# Designing a minibinder against a Kineosporia recombinase family protein

The target, a recombinase family protein from unclassified Kineosporia: MPTRQVFGYVNLPSQRTDVERDVATARREIATYAESEGYDLAGVFTDIDPTSQRGLDALKGAVRNGDVAAVIVPDMEQLTHLPCLLGADLPTAGRYVGAPVLPVHDS

The starting binder: SSKRISLTIYWTDKNGRRSAMEKNFRATPDTQTVDVDGITIIVDADGLRVTLPEDPDETISYSYTITDADDDDD

Predicted structure:
């Protein structure tokens, strides 16, 4: 069964007080999902502070330059609260990042 | 035998806002080149090299680890 390369993305809400634990949990959820589905998780991009989109911009660049099957997020709210993707559905988010978006959890 | 390389890149802007990227590579005899947002990462059998963009408005740093993917034959 061939392994397919994917990336993860995490952007936590501004009002969290234990960001390090929440980021580690999100990264673990992404890794577990990727392993269970047979993906090769090549990296995880994280916006640590709530107003940063630097990680998302880096993700888009990596997807453009790579052979990437999908981008895994903990849930769609990781993306849809951002100004560039406010209220976006899965196809729209996928077009923006350059690859299909797979949420681990339903919203 | 292949080696696994885990690279983490950190960005901090002039306002102190932070982001990070973790990328995983498997070192091979072939040279791999990856460009991420102006950062050039070159990976080969011996390790990796990172070339950072010239951007005085951001602090960019990185760290990496290399681990053997095979069982220890030694």
């Amino acid at each position: 069964m061939p392994t397919r390369q994917v990336f993860g993305y995490v952007n936590l809400p501004s009002q969290r007080t234990d960001v390090e634990r929440d980021v580690a949990t999100a990264r673990r959820e992404i890794a577990t999902y990727a392993e269970s589905e047979g993906y090769d998780l090549a990296g995880v991009f994280t916006d640590i502070d709530p107003t940063s989109q630097r990680g998302l911009d880096a993700l888009k660049g990596a997807v453009r330059n790579g052979d990437v099957a999908a981008v895994i997020v903990p849930d769609m709210e990781q993306l849809t609260h951002l100004p560039c993707l406010l209220g976006a559905d899965l196809p729209t988010a996928g077009r923006y990042v350059g690859a299909p978006v797979l949420p681990v959890h339903d919203s | 035998s292949s080696k696994r390389i885990s690279l983490t890149i950190y960005w901090t802007d002039k306002n102190g806002r932070r982001s990070a990227m973790e990328k995983n590579f498997r070192a091979t005899p072939d040279t791999q080149t990856v460009d991420v947002d102006g950062i050039t990462i070159i990976v080969d059998a011996d390790g990796l090299r990172v070339t950072l963009p010239e951007d005085p408005d951001e602090t960019i740093s990185y760290s990496y680890t290399i681990t053997d993917a095979d069982d220890d034959d030694d």

All structures and binding effects here were computed, not measured.

## The middle of the binder's second strand

The first trial combined Ala20→Lys and Glu22→Ile, at binder residues whose backbones hydrogen-bonded to the target's Thr46 and Val44, respectively. Modeling suggested that the binder lost much of its affinity. No reliable pose emerged, and neither mutation could be blamed alone.

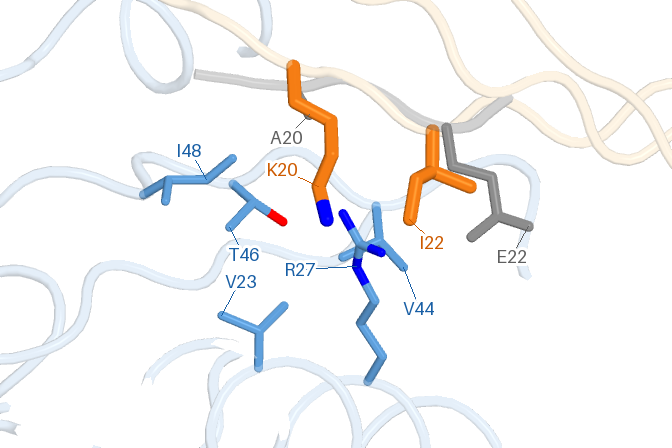
Ala20→Lys and Glu22→Ile overlaid on the earlier pose near Arg27, Val44 and Thr46, with old side chains gray, new ones orange and target residues blue. In every panel, a dashed line is a polar contact in that particular model; some don't hold up in repeat predictions, and the text doesn't count them.

Next came Ala20→Thr alone, again opposite the target's Thr46. This variant was predicted to associate more readily and became the best design so far. Threonine kept the backbone pairing and added a hydrogen bond to the target's Arg27. That bond may have helped, as may threonine's preference for strands.

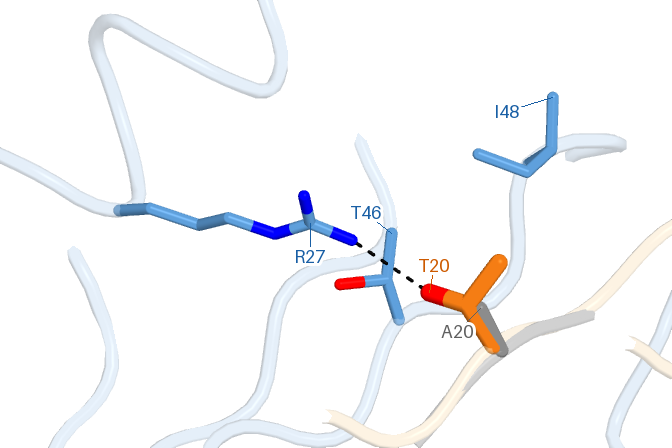
Ala20→Thr beside the target's Arg27, Thr46 and Ile48.

Glu22→Arg, opposite the target's Val44, was paired with Asp73→Ser, at a loop residue lacking steady target contact. Predicted affinity fell sharply, and the pair was dropped. The pose was uncertain, but a positive charge near the target's Arg27 was a plausible culprit.

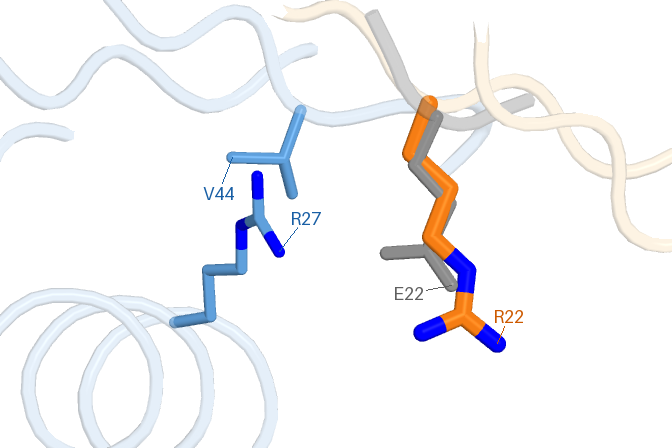
Glu22→Arg overlaid on the earlier pose, near the target's Arg27 and Val44.

Glu22→Phe changed only the residue paired with the target's Val44. Modeling suggested a large loss of affinity, so glutamate stayed. The binder could not be placed reliably. Backbone bonds need no particular side chain, so the glutamate itself apparently mattered.

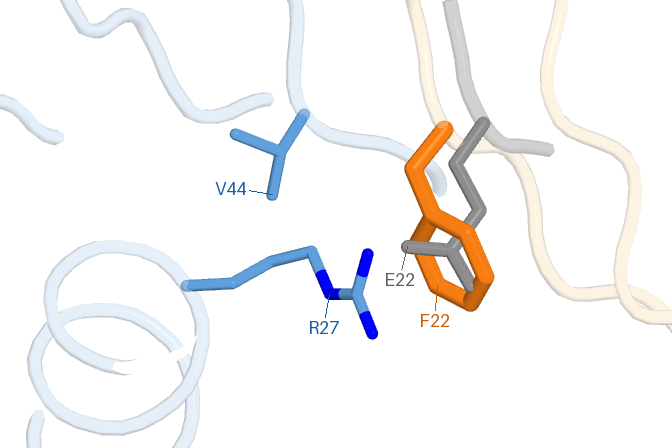
Glu22→Phe beside the target's Arg27 and Val44.

Thr20→Met came with Glu58→Asp. The threonine had bonded to the target's Arg27 and Thr46, while the glutamate lay against its Arg54 in a salt bridge. The variant was predicted to associate less readily and was set aside. Methionine touched the target's Val23 and Thr46 but lost the Arg27 bond, and the shorter aspartate kept only the salt bridge. Either loss could have contributed.

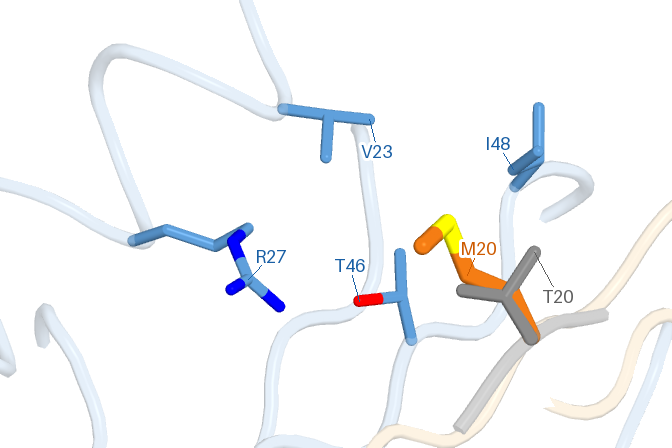
Thr20→Met among the target's Val23, Arg27, Thr46 and Ile48.

## The second strand and the target's loops

Ser19→Gln was combined with Glu22→Trp, opposite the target's Val44. The serine had hydrogen-bonded to the target's Asp47 and Ser52 and rested against Asp47 and Arg54. Predicted affinity dropped steeply, and both were discarded. No dependable pose formed, and losing Glu22 might alone have explained that.

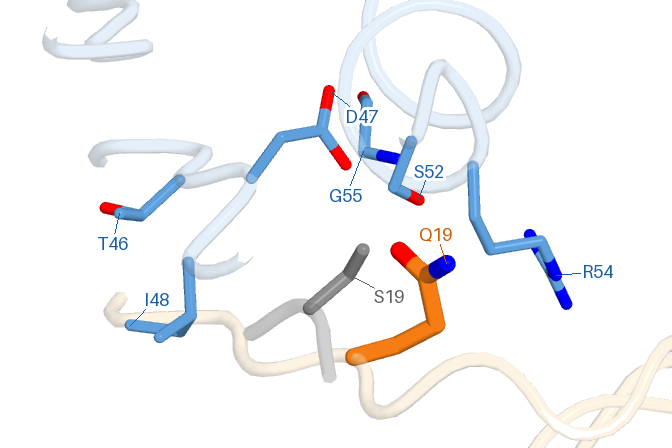
Ser19→Gln overlaid on the earlier pose, near the target's Asp47, Ser52 and Arg54.

Arg17→Tyr replaced a side chain lying against the target's Asp49 and Ser52. Modeling suggested that affinity fell greatly, so arginine stayed. With no trustworthy pose to inspect, one guess was that a rigid ring suited this polar loop poorly.

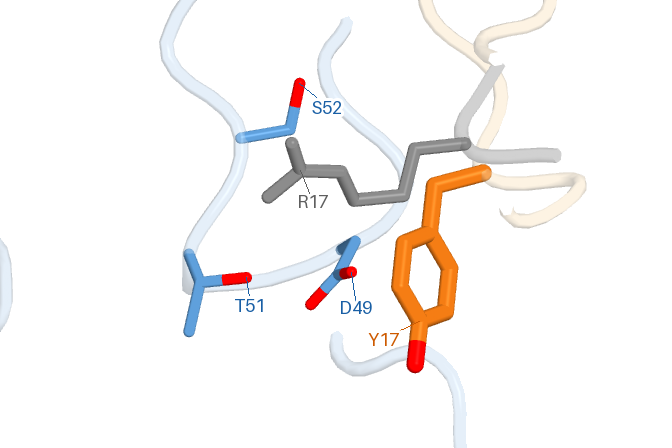
Arg17→Tyr beside the target's Asp49, Thr51 and Ser52.

Lys23→Met altered a residue that only grazed the target's Phe7, Ala42 and Gly43. The variant was predicted to bind more readily and became the best design so far. Methionine made the same faint contacts, which did not explain the gain, though an uncharged chain may have suited these nonpolar neighbors.

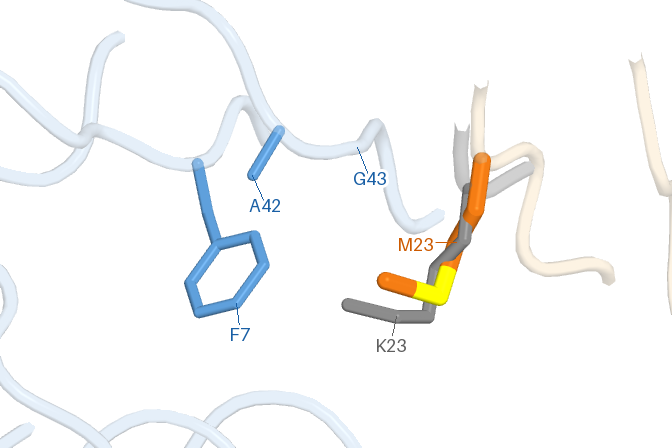
Lys23→Met near the target's Phe7, Ala42 and Gly43.

Ser19→Val removed the hydroxyl from the residue bonded to the target's Asp47 and Ser52. Computed affinity went far down, and serine was kept. The pose shifted, leaving valine just brushing the target's Asp49, Ser52 and Arg54. This site probably needed a small hydrogen-bonding side chain.

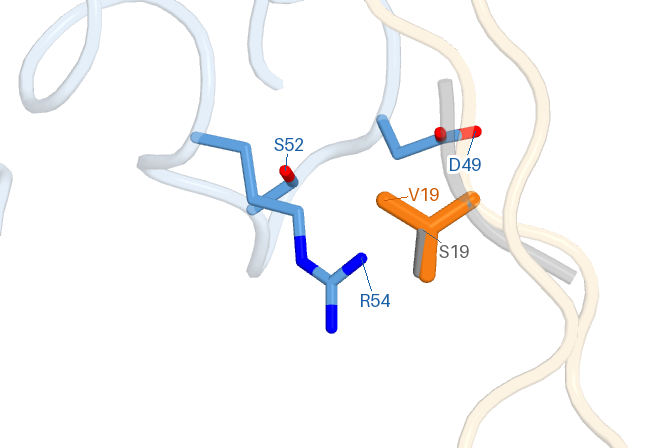
Ser19→Val, with the old binder overlaid on the new pose, near the target's Asp49, Ser52 and Arg54.

Arg17→Ser and Glu22→Ile were tried together. Arg17 had touched the target's Asp49 and Ser52, and Glu22 by now formed a salt bridge with its Arg27. Modeling suggested a large loss of affinity, and neither was kept. Serine touched Asp49 and hydrogen-bonded to the target's Thr51. Isoleucine retained the backbone pairing and touched Arg27, but could not form the salt bridge, the likelier source of the loss.

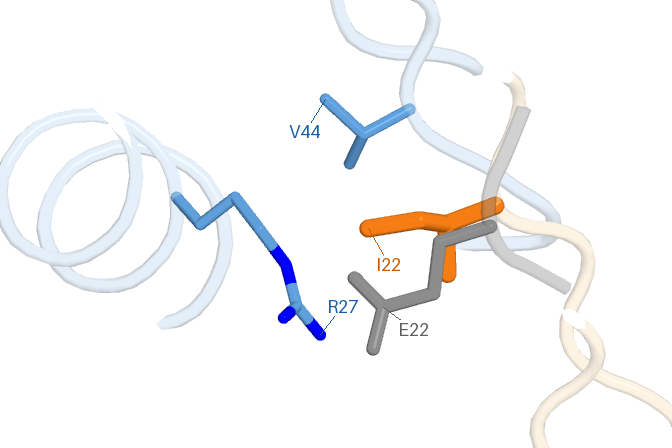
Glu22→Ile beside the target's Arg27 and Val44.

## Facing the target's helix

Val36→Ile and Asp37→Leu changed the binder's third strand and adjoining loop. Valine had touched the target's Phe45 and Ala62, while aspartate touched its Ala58 and formed a salt bridge with Arg54. The variant was predicted to associate more readily and became the best design so far. Isoleucine lay against the helix at Ala58, Gly61 and Ala62, and leucine at Asp57 and Ala58. Together, their nonpolar coverage of this flat surface apparently outweighed the lost salt bridge.

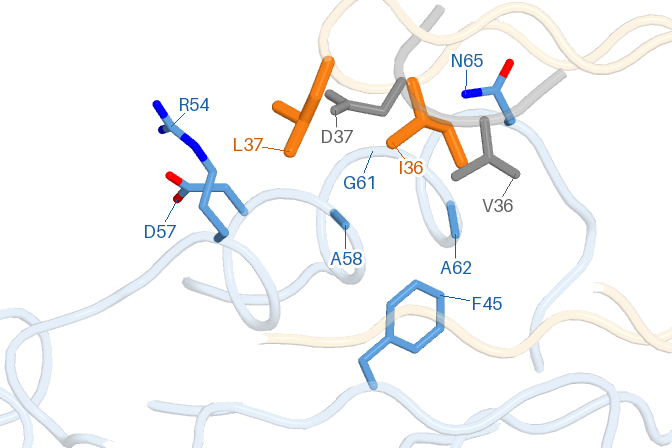
Val36→Ile and Asp37→Leu near the target's Asp57, Ala58, Gly61 and Ala62.

Lys3→Arg, at a loop residue with no lasting target contact, accompanied Trp11→Met, where the ring rested on the target's Arg54. Predicted affinity went up, and both were carried forward. Arg3 made no steady contact either, and methionine still touched Arg54. The binder's Met23 gained contact with the target's Phe45, and its Val34 and Asp35 with Asn65, although two salt bridges disappeared. A slimmer residue 11 may have let the binder settle better, but neither mutation was tested alone.

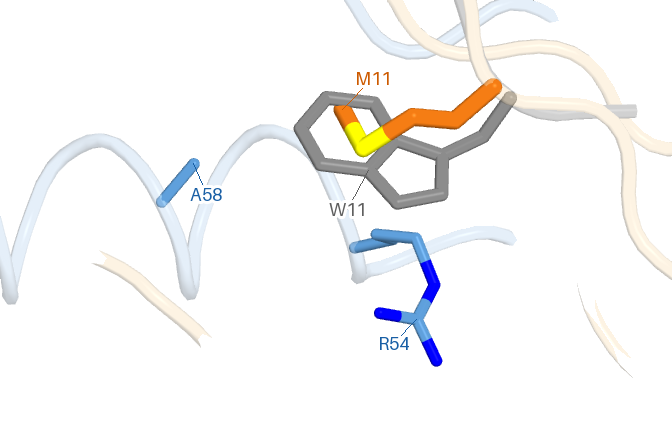
Trp11→Met beside the target's Arg54 and Ala58.

Asp35→Asn changed a residue hydrogen-bonded through its backbone to the target's Asn65. Modeling suggested that the binder retained about the same affinity, and aspartate stayed. The bond survived, so the charge seemed unimportant.

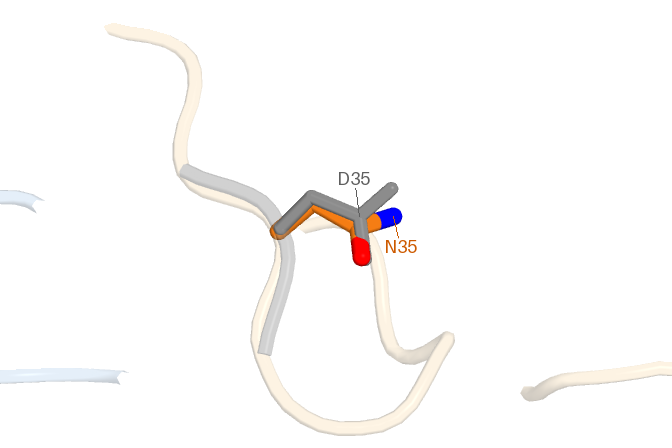
Asp35→Asn, with no target residue near enough to be drawn.

## Around the paired strands

Arg17→Asn shortened a residue that touched the target's Asp49 and Ser52 and hydrogen-bonded to its Thr51. The variant was predicted to associate about as readily as the best design so far and was not adopted. Asparagine kept only the Asp49 contact, suggesting that a smaller polar residue sufficed where tyrosine had not.

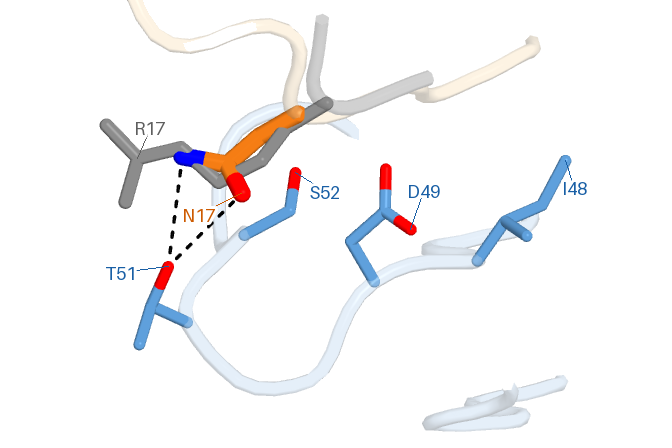
Arg17→Asn beside the target's Asp49, Thr51 and Ser52.

Met11→Phe put a ring back at the position touching the target's Arg54. Predicted affinity went down, so methionine remained. Phenylalanine still touched Arg54, and the binder's Glu58 regained its salt bridge there. However, its Met23 lost the target's Phe45 and its Ile60 lost Arg54, hinting that a stiff ring disturbed the wider fit.

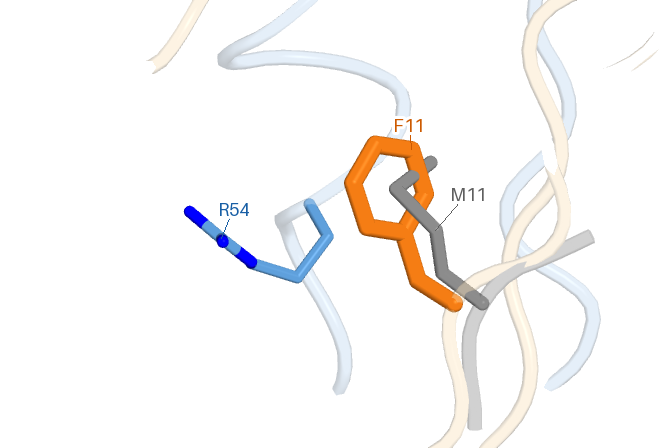
Met11→Phe against the target's Arg54.

Glu22→Lys reversed the charge on the residue bridging to the target's Arg27. Modeling suggested that the binder lost affinity, and glutamate was retained. Lysine touched Arg27 and kept the backbone pairing with the target's Val44, but the salt bridge was gone, as were Met23's contacts with the target's Phe7 and Phe45. Losing the negative charge was again the likely cause.

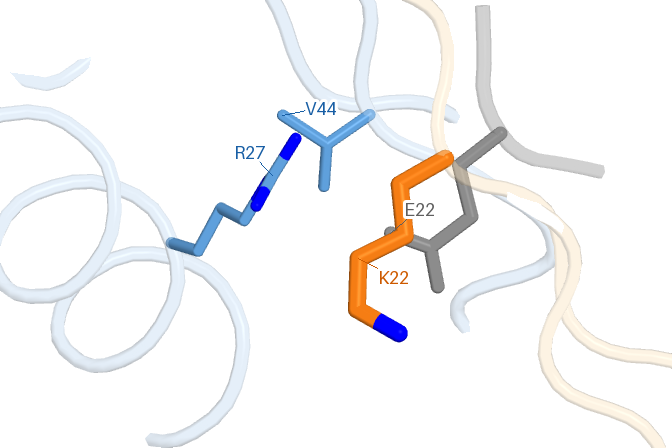
Glu22→Lys beside the target's Arg27 and Val44.

Asn24→Lys replaced a residue that hydrogen-bonded to the backbone of the target's Leu41 and both touched and paired with its Ala42. The variant was predicted to bind about as readily, and asparagine stayed. Only the backbone pairing remained, so the side-chain contacts probably added little.

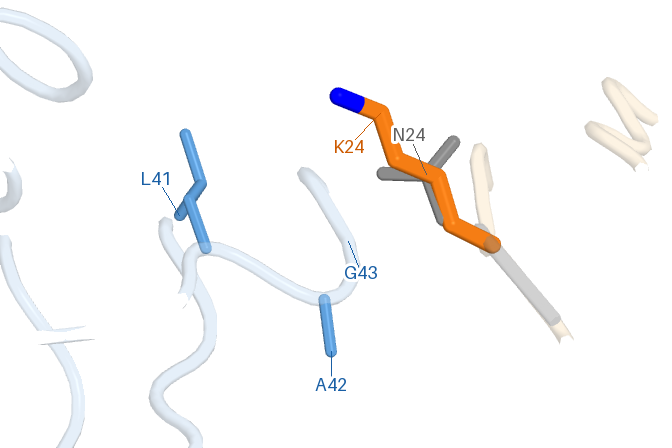
Asn24→Lys near the target's Leu41, Ala42 and Gly43.

## What the target wants from a binder

The best design overall carried Lys3→Arg, Trp11→Met, Ala20→Thr, Lys23→Met, Val36→Ile and Asp37→Leu. It had a confidently modeled interface and was predicted to bind far better than the starting binder.

Its sequence: SSRRISLTIYMTDKNGRRSTMEMNFRATPDTQTVDILGITIIVDADGLRVTLPEDPDETISYSYTITDADDDDD

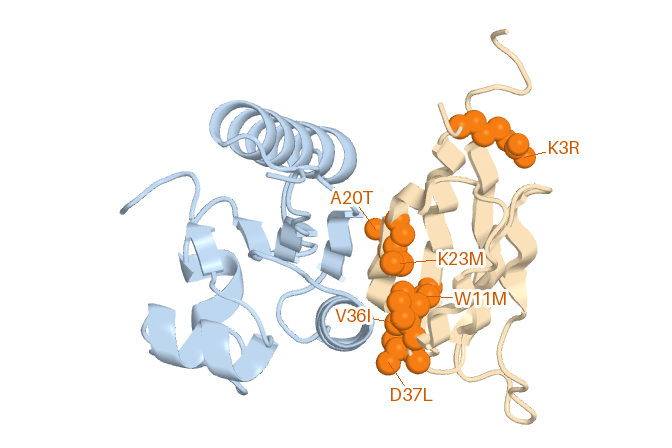
The whole final complex, with the target pale blue, the binder pale orange and side chains that differ from the start as orange spheres.

The predictions favored a binder strand whose residues 18, 20, 22 and 24 paired backbones with the target's Ile48, Thr46, Val44 and Ala42. Along it, they called for glutamate at 22 facing the target's Arg27, and a small polar serine at 19 bonding to its Asp47 and Ser52. Threonine was preferred at 20, although its Arg27 bond was absent from the final model.

Nonpolar side chains suited the neighboring surface: the binder's Met21 (never varied) and Met23 over the target's Phe45, Ile36 and Leu37 against its helix, and a flexible Met11 on its Arg54. Binder positions 17, 24 and 35 each tolerated another polar residue. The changes to avoid, by these predictions, were hydrophobic or positive residues at 22, valine at 19, and aromatic rings at 11 or 17.